A binder at this site on the peptidase S24/S26A/S26B/S26C domain-containing protein of Faecalibaculum rodentium faced a mixed surface. Its strands carried oily side chains among charged ones, and covering the former risked stripping water from the latter. Every structure and outcome here was computed, so the verdicts reflect predicted interfaces rather than measured affinities.

The target sequence: MDEVRGEYYPMDSSIHADFCLRAQGDSMTGARIYDGDIIFIQSSPVVENGQIAAVAVDDEATLKYFYQYGDTVVLRPANAKYEEMTYSREDLDHLRILGRAVAFQSGL

The starting nanobody, numbered sequentially along its chain: QVQLQESGGGLVQPGGSLRLSCSASGSGLRIEMMGWYRQALGKQRELVANIVVGGTTNYIDSVKGRFTISRDNAKNMVYLQMNSLKPEDTAVYFCNAFGYGTGGDRIARTYWGQGTQVTVSS

A model of the two together, with the target as the first chain:
């Protein structure tokens, strides 16, 4: 799967994005995000529960629904064939919040 | 491979200042975001500040108004000016970069430096 670089689609002027990621795989198809889609990310160290977050897990970027309950973080795919991932206080060094998804587009 | 080199740590009295620098190098490197994390003794590593290539900055609350992050995109460098330092700022400070490494990487990744010690004590 090839990376799309430097390509920008027109967006609502109220939407601010800081960088793009290319979706890989099918873990977010329930959110209508498909393999190869370009995902626009707003950089933020904080993400609200229920938002789609860009998170580095063991230093690799991924997209998931994000939930945090105290010291527990749950990363939930939008595809029933995949299990959610739960991280406790001891595991938080494996996670880095990169930001939240604010827009996406089908790849070209 | 992406390589990160930090400098600028040291021992300073409360109220003092330090400036940390970090460079990222690698063939074909495309960095989207750079920043600093810190790890105090017995604690987990925490974000301090980061800056996106386009200029957006993020800071944790405890350093707002005291620390300033900046960057030189042409050199893939990031700087952290730390003013009004407090004993609770004592930690190893790690440079972090996020983006695409060398050689046609298809997955964005985070990269870490080796860390530089900052000690604030009288």
């Amino acid at each position: 799967m090839d990376e799309v670089r430097g390509e920008y689609y027109p967006m609502d002027s109220s939407i601010h994005a800081d960088f793009c990621l290319r979706a890989q795989g099918d873990s977010m198809t329930g959110a209508r995000i498909y393999d190869g889609d370009i995902i626009f990310i707003q950089s933020s160290p904080v993400v609200e529960n229920g938002q789609i977050a860009a998170v580095a897990v063991d230093d690799e970027a991924t997209l998931k629904y994000f939930y945090q309950y105290g010291d527990t973080v749950v990363l939930r795919p939008a595809n029933a064939k995949y299990e959610e991932m739960t991280y406790s206080r001891e595991d938080l060094d494996h996670l880095r919040i990169l930001g939240r998804a604010v827009a996406f587009q089908s790849g070209l | 491979q992406v390589q990160l080199q930090e400098s600028g740590g040291g021992l300073v009295q409360p109220g003092g200042s330090l400036r940390l620098s970090c460079s990222a190098s690698g063939s074909g490197l495309r960095i989207e975001m750079m920043g600093w994390y810190r790890q105090a003794l017995g604690k987990q590593r925490e974000l301090v500040a980061n800056i996106v290539v386009g200029g957006t900055t993020n800071y944790i609350d405890s350093v707002k108004g005291r620390f300033t992050i900046s960057r030189d995109n042409a050199k893939n460098m990031v700087y952290l000016q730390m003013n009004s330092l407090k004993p609770e700022d004592t930690a190893v400070y790690f440079c972090n970069a996020f983006g695409y490494g060398t050689g046609g990487d298809r997955i964005a990744r985070t990269y870490w430096g080796q860390g530089t010690q900052v000690t604030v004590s009288s």

Initially, the binder's CDR3 loop lay against target F19, L21, L98 and D59 to A61. CDR1 also reached target F19, CDR2 met D18 and S43, and the framework rested on P45 and R96.

As far as predicted binding went, combining F to I at position 98, Y to F at 100, and R to Y at both 106 and 109 was severely detrimental. Binder F98 had covered the hydrophobic patch and R109 had paired with target E60, while the other two only grazed the surface. No reliable pose emerged, so those two larger losses were only suspects.

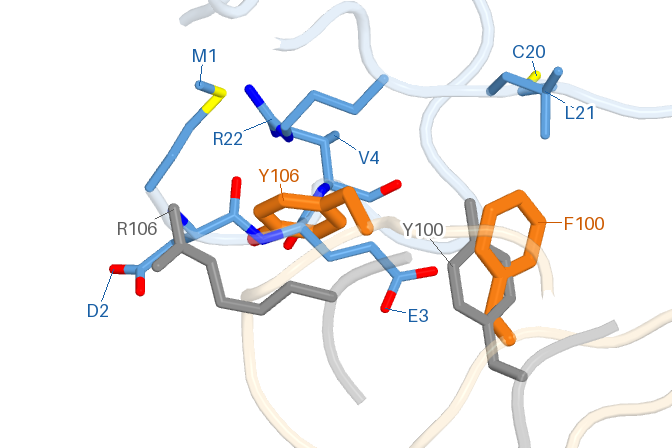
R to Y at 106 and Y to F at 100, overlaid on the earlier pose near target D2 and C20 to R22, with old side chains gray, new ones orange and the target blue. These views use one predicted model apiece and draw its polar contacts as dashes; the text counts only contacts that most of the models share.

Relative to the working design, still the starting sequence, N to S at position 58 with R to H at 109 was predicted to bind far worse. It could not be placed confidently. Serine may have fallen short of target S43, and mostly neutral histidine would poorly replace the salt bridge to target E60.

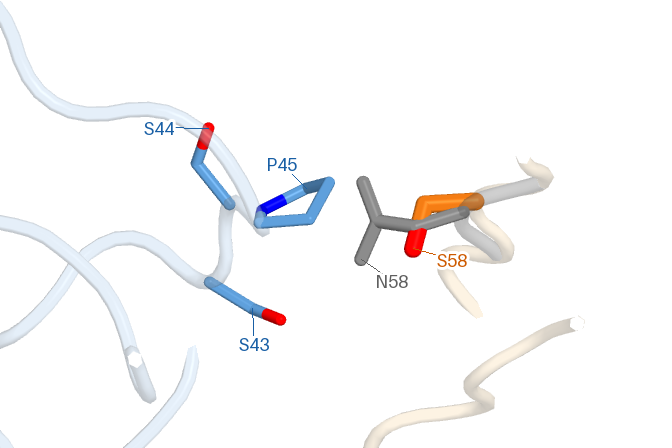
N to S at 58, overlaid on the earlier pose beside target S43, S44 and P45.

Introducing V to T at position 52 and F to L at 98 increased predicted affinity. Binder T52 stayed against target D18, plausibly a better neighbor for an acid. The smaller leucine kept target F19 and L98 but left L21 and A61. Meanwhile binder M33 reached target F19, and Y100 hydrogen-bonded to the target R22 backbone. Both mutations were carried forward, their separate effects unknown.

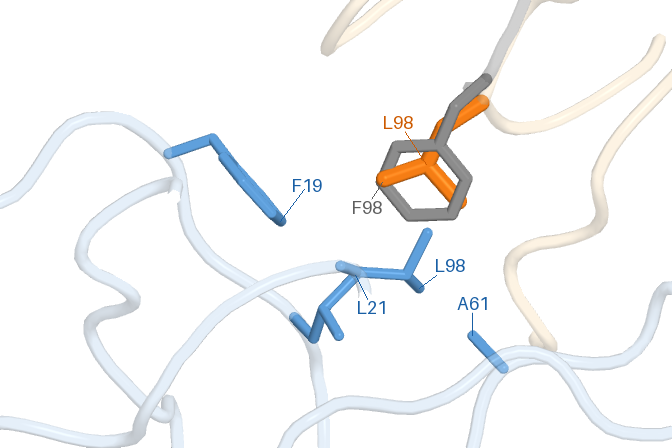
F to L at 98 among target F19, L21, A61 and L98.

For modelled binding, I to Q at position 107 with T to L at 110 was beneficial. Glutamine added contact with target Q24 and a hydrogen bond to the A61 backbone. Leucine gave up a side-chain hydrogen bond to target D59, kept the backbone one, and spread onto A56 and R96. Both joined the working design.

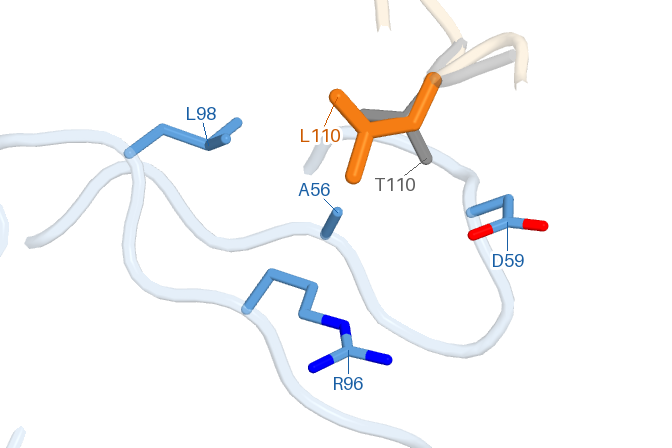
T to L at 110 among target A56, D59, R96 and L98.

Against this new working design, L to R at position 98 with R to K at 106 was expected to bind far worse. No dependable pose was found. Binder R106 had bonded through its backbone, which lysine shares, so the likelier trouble was a charge facing hydrophobic target F19 and L98.

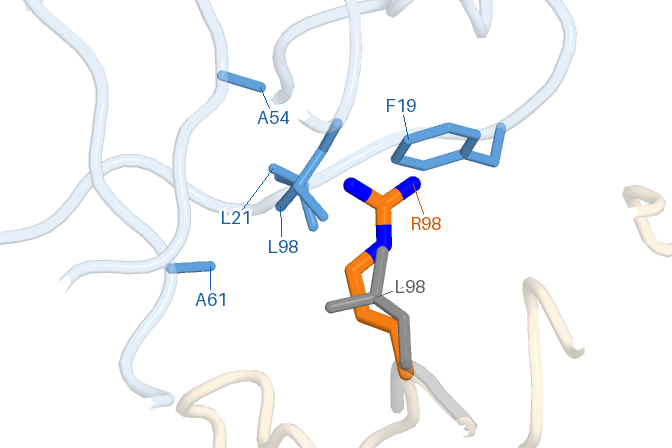
L to R at 98, overlaid on the earlier pose near target F19, L21 and L98.

Introducing L to F at position 98 and Y to R at 100 left predicted affinity about unchanged. Phenylalanine regained target L21 and A61, but arginine lost the bond to target R22 and binder M33 left target F19. Gains and losses may have cancelled, and neither mutation was kept.

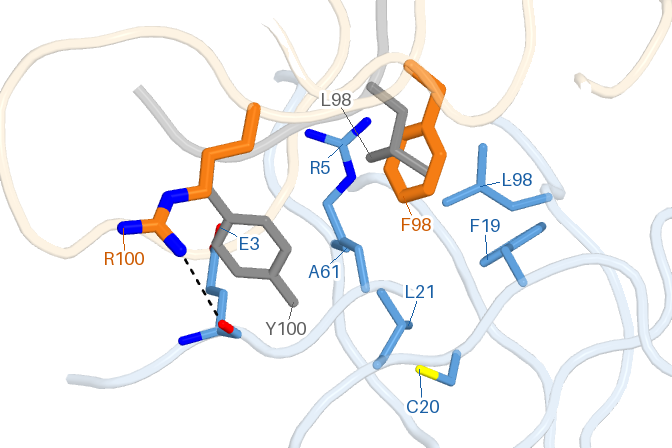
L to F at 98 and Y to R at 100 near target F19, L21, A61 and L98.

As far as predicted binding went, T to Y at position 56 with L to D at 110 was strongly detrimental. Binder T56 had hydrogen-bonded to target H16 and D18, where tyrosine may have been too bulky, and aspartate would have put one acid beside another, target D59. Without a trustworthy pose, both explanations remained inferences.

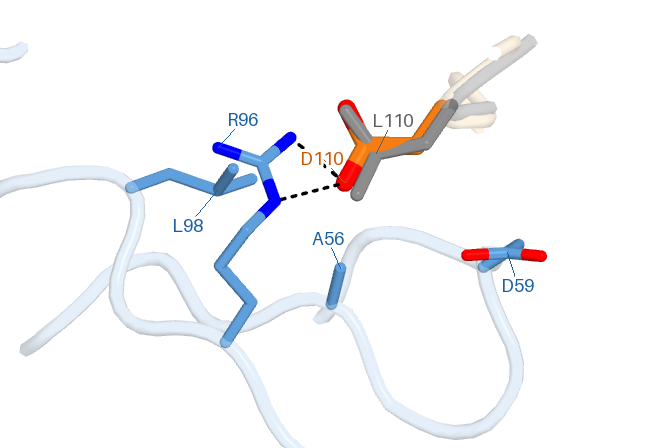
L to D at 110 beside target A56, D59, R96 and L98.

Relative to the working design, G to Q at position 101 with Q to T at 107 was predicted to bind about the same. Position 101 made no lasting contact either way, while threonine hydrogen-bonded to target Q24 and stayed against E60, apparently an adequate substitute. The working design stood.

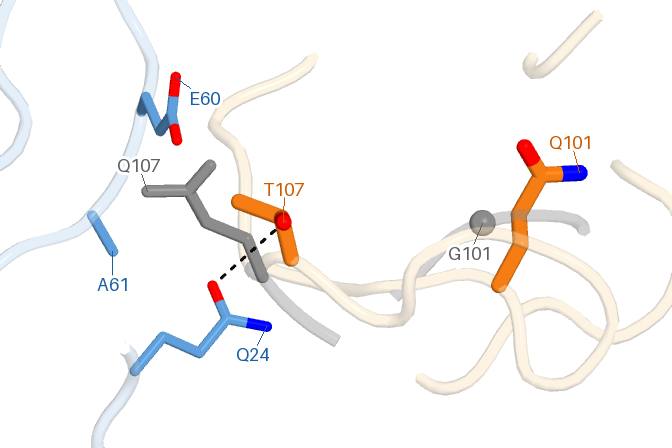
Q to T at 107 and G to Q at 101 with target Q24, E60 and A61.

Introducing N to T at position 50, R to L at 106, A to R at 108 and R to K at 109 sharply decreased predicted affinity. Binder A108 had paired backbone to backbone with target A61, where a long charged side chain might fit badly. The pose was uncertain, however, and no single mutation could be blamed.

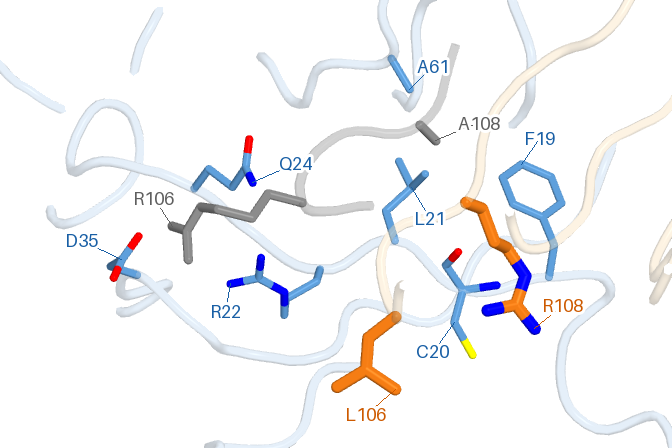
A to R at 108 and R to L at 106 near target L21, R22, Q24 and A61.

For computed binding, combining G to A at position 54, R to G at 106, Q to S at 107 and L to T at 110 was detrimental. Alanine gained contact with target D18, but serine lost target E60 and A61, and threonine left A56. New hydrogen bonds from binder T110 to target D59 and R96 apparently did not compensate.

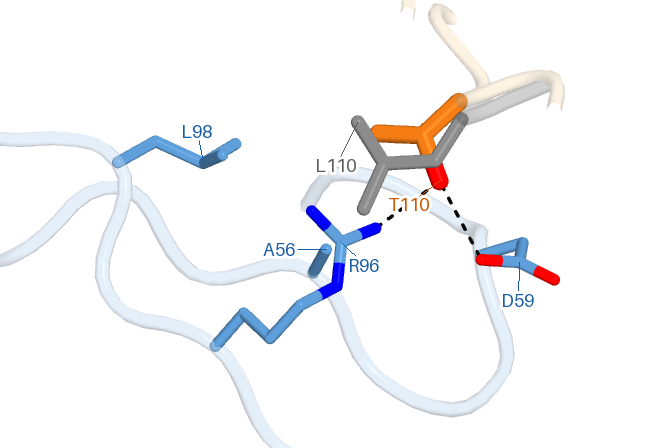
L to T at 110 among target A56, D59, R96 and L98.

Compared with the working design, E to L at position 32, R to G at 106, Q to T at 107 and L to T at 110 together were expected to bind about equally. Binder L32 still touched target F19, G106 kept the backbone bond to Q24, and T110 hydrogen-bonded to D59. This suggested that the arginine side chain at 106 was dispensable. Nothing was carried forward.

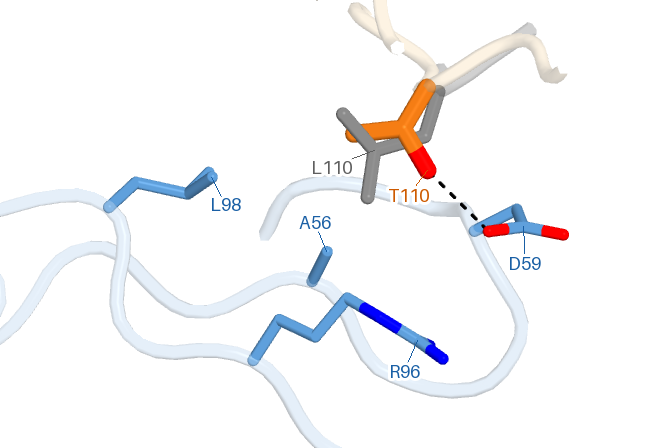
L to T at 110 beside target A56, D59, R96 and L98.

Introducing E to L at position 32, T to V at 52, Q to T at 107 and L to T at 110 left modelled affinity essentially unchanged. Valine lay against target D18 as threonine had, and binder T110 again traded packing for a hydrogen bond to target D59. Both positions seemed to tolerate either residue, and the working design stayed.

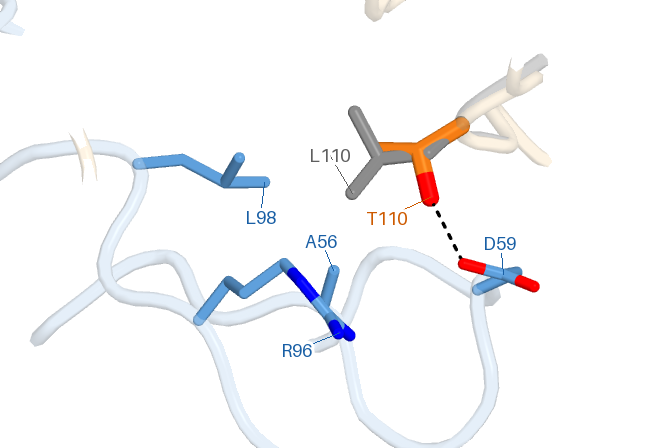
L to T at 110 with target A56, D59, R96 and L98.

As far as predicted binding went, combining E to D at position 32, M to Y at 33, A to P at 108 and L to F at 110 was highly detrimental. No credible pose remained to inspect. Proline lacks an amide hydrogen and could have disrupted backbone pairing with target A61, although the new aromatic rings might also have crowded the interface.

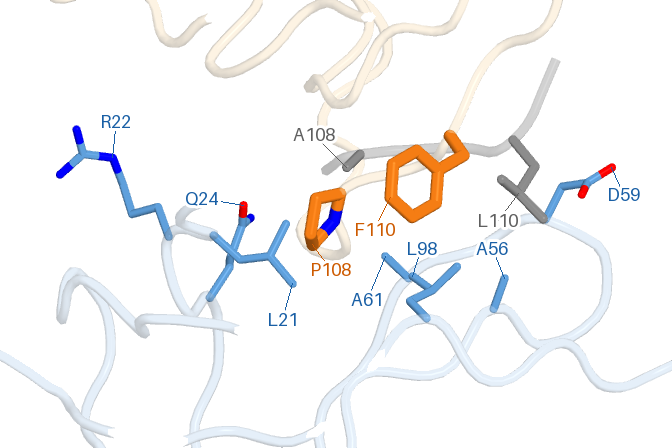
L to F at 110 and A to P at 108 near target L21, A56, D59 and A61.

Relative to the working design, E to L at position 32, T to S at 56, R to I at 106 and A to G at 108 together were predicted to bind better. CDR3 rearranged its contacts. Where arginine had offered a backbone bond to target Q24, isoleucine nestled among target L21 to A23, A54 and A61 to L63, a largely nonpolar setting suited to it. The unmutated binder D105 now formed a salt bridge with target K64 and hydrogen bonds to Q24, S27, A61 and L63.

Binder G108 kept its bond to target A61 and may have given the loop room to settle. Binder L32 added target L21, while S56 held D18 but lost H16. No mutation was tested alone, and all four entered the working design.

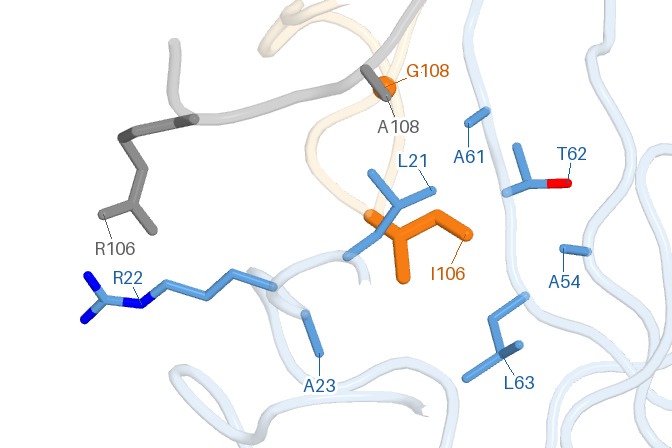
R to I at 106 and A to G at 108 near target L21, A54 and A61 to L63, with the old binder overlaid on the new pose.

Introducing G to D at position 103 and D to I at 105 greatly decreased predicted affinity. Neither new residue held a steady contact. Isoleucine could not reproduce the polar network of binder D105, and aspartate at 103 may have been repelled by target E60, which glycine's backbone had bonded.

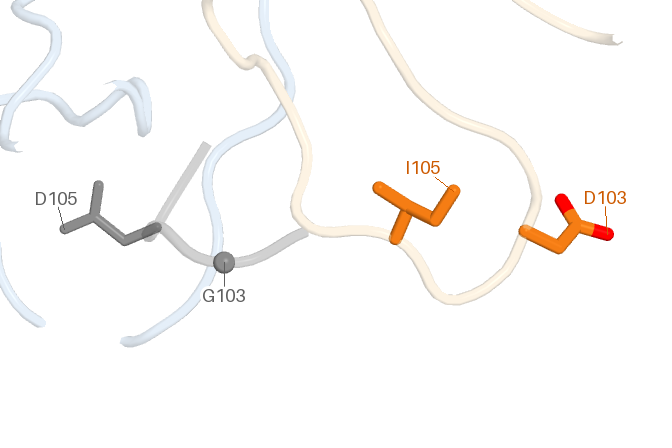
D to I at 105 and G to D at 103, with the old binder overlaid on the new pose and no target residue near enough to draw.

For modelled binding, D to S at position 105 with G to A at 108 was detrimental. Alanine preserved the backbone bond to target A61, but serine kept none of aspartate's contacts, and binder T102 and G103 lost their bonds too. A short neutral side chain may have been unable to secure the loop, though the added methyl at 108 could have contributed.

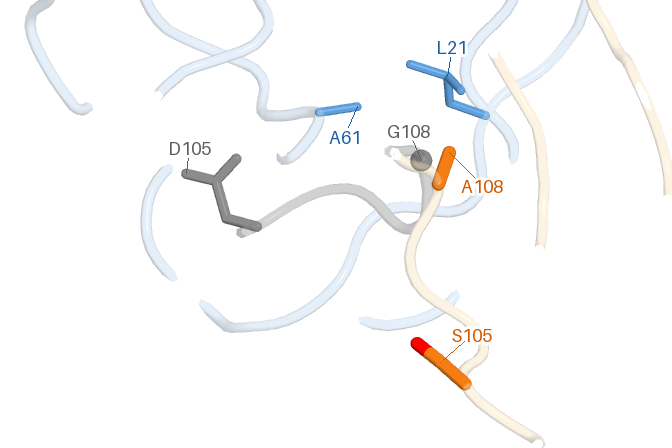
D to S at 105 and G to A at 108 with target L21 and A61, the old binder overlaid on the new pose.

Against the working design, D to P at position 105 with G to L at 108 was predicted to bind far worse. Leucine gained packing on target L21 and A61, but the binder shifted, the network at 105 vanished, and binder M33 left target F19. A local hydrophobic gain apparently could not repay those losses.

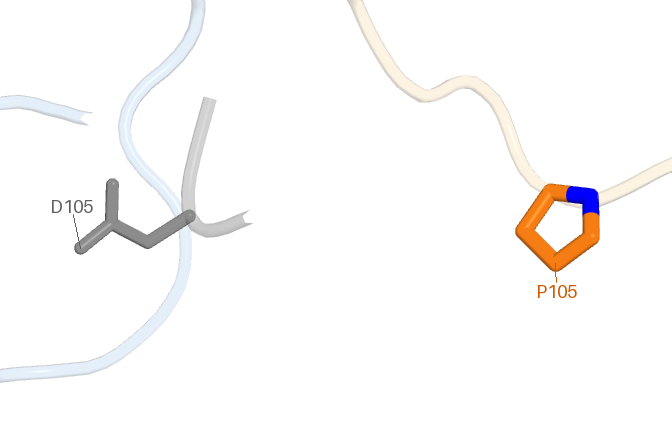
D to P at 105, with the old binder overlaid on the new pose and no target residue near enough to draw.

The best design overall carried L32, T52, S56, L98, I106, Q107, G108 and L110, and was predicted to bind far better than the start, with a confidently modelled interface.

Its sequence: QVQLQESGGGLVQPGGSLRLSCSASGSGLRILMMGWYRQALGKQRELVANITVGGSTNYIDSVKGRFTISRDNAKNMVYLQMNSLKPEDTAVYFCNALGYGTGGDIQGRLYWGQGTQVTVSS

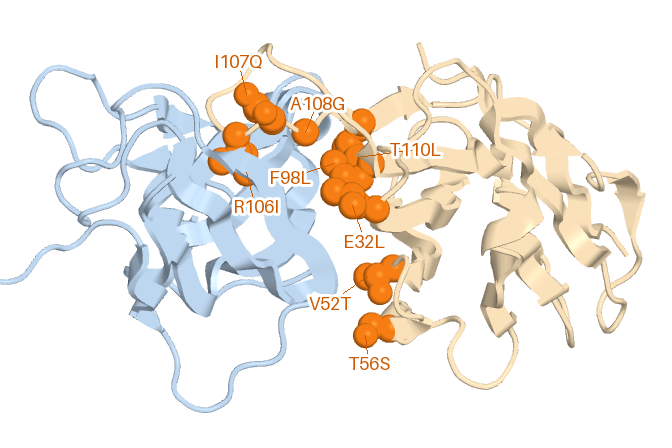
The final complex, with the target pale blue, the binder pale orange and side chains that differ from the start as orange spheres.

The predictions favored a CDR3 combining a hydrophobic anchor, I106, among target L21, A54 and L63, with an acidic one, D105, beside target K64 and S27. Around them, they favored a small residue at binder position 108 and backbone hydrogen bonds to target R22, Q24, D59 and A61. Binder R109 paired with target E60, and every design replacing it fared badly, although always alongside other mutations.

Elsewhere on the binder, leucine or phenylalanine suited position 98, glutamine or threonine 107, and leucine or threonine 110, while a small hydroxyl-bearing residue at 56 suited target D18. With the caution that mutations always came in groups, the predictions argued against charge at binder position 98, an acid at 103 or 110, bulk or proline at 108, and giving up the aspartate at 105.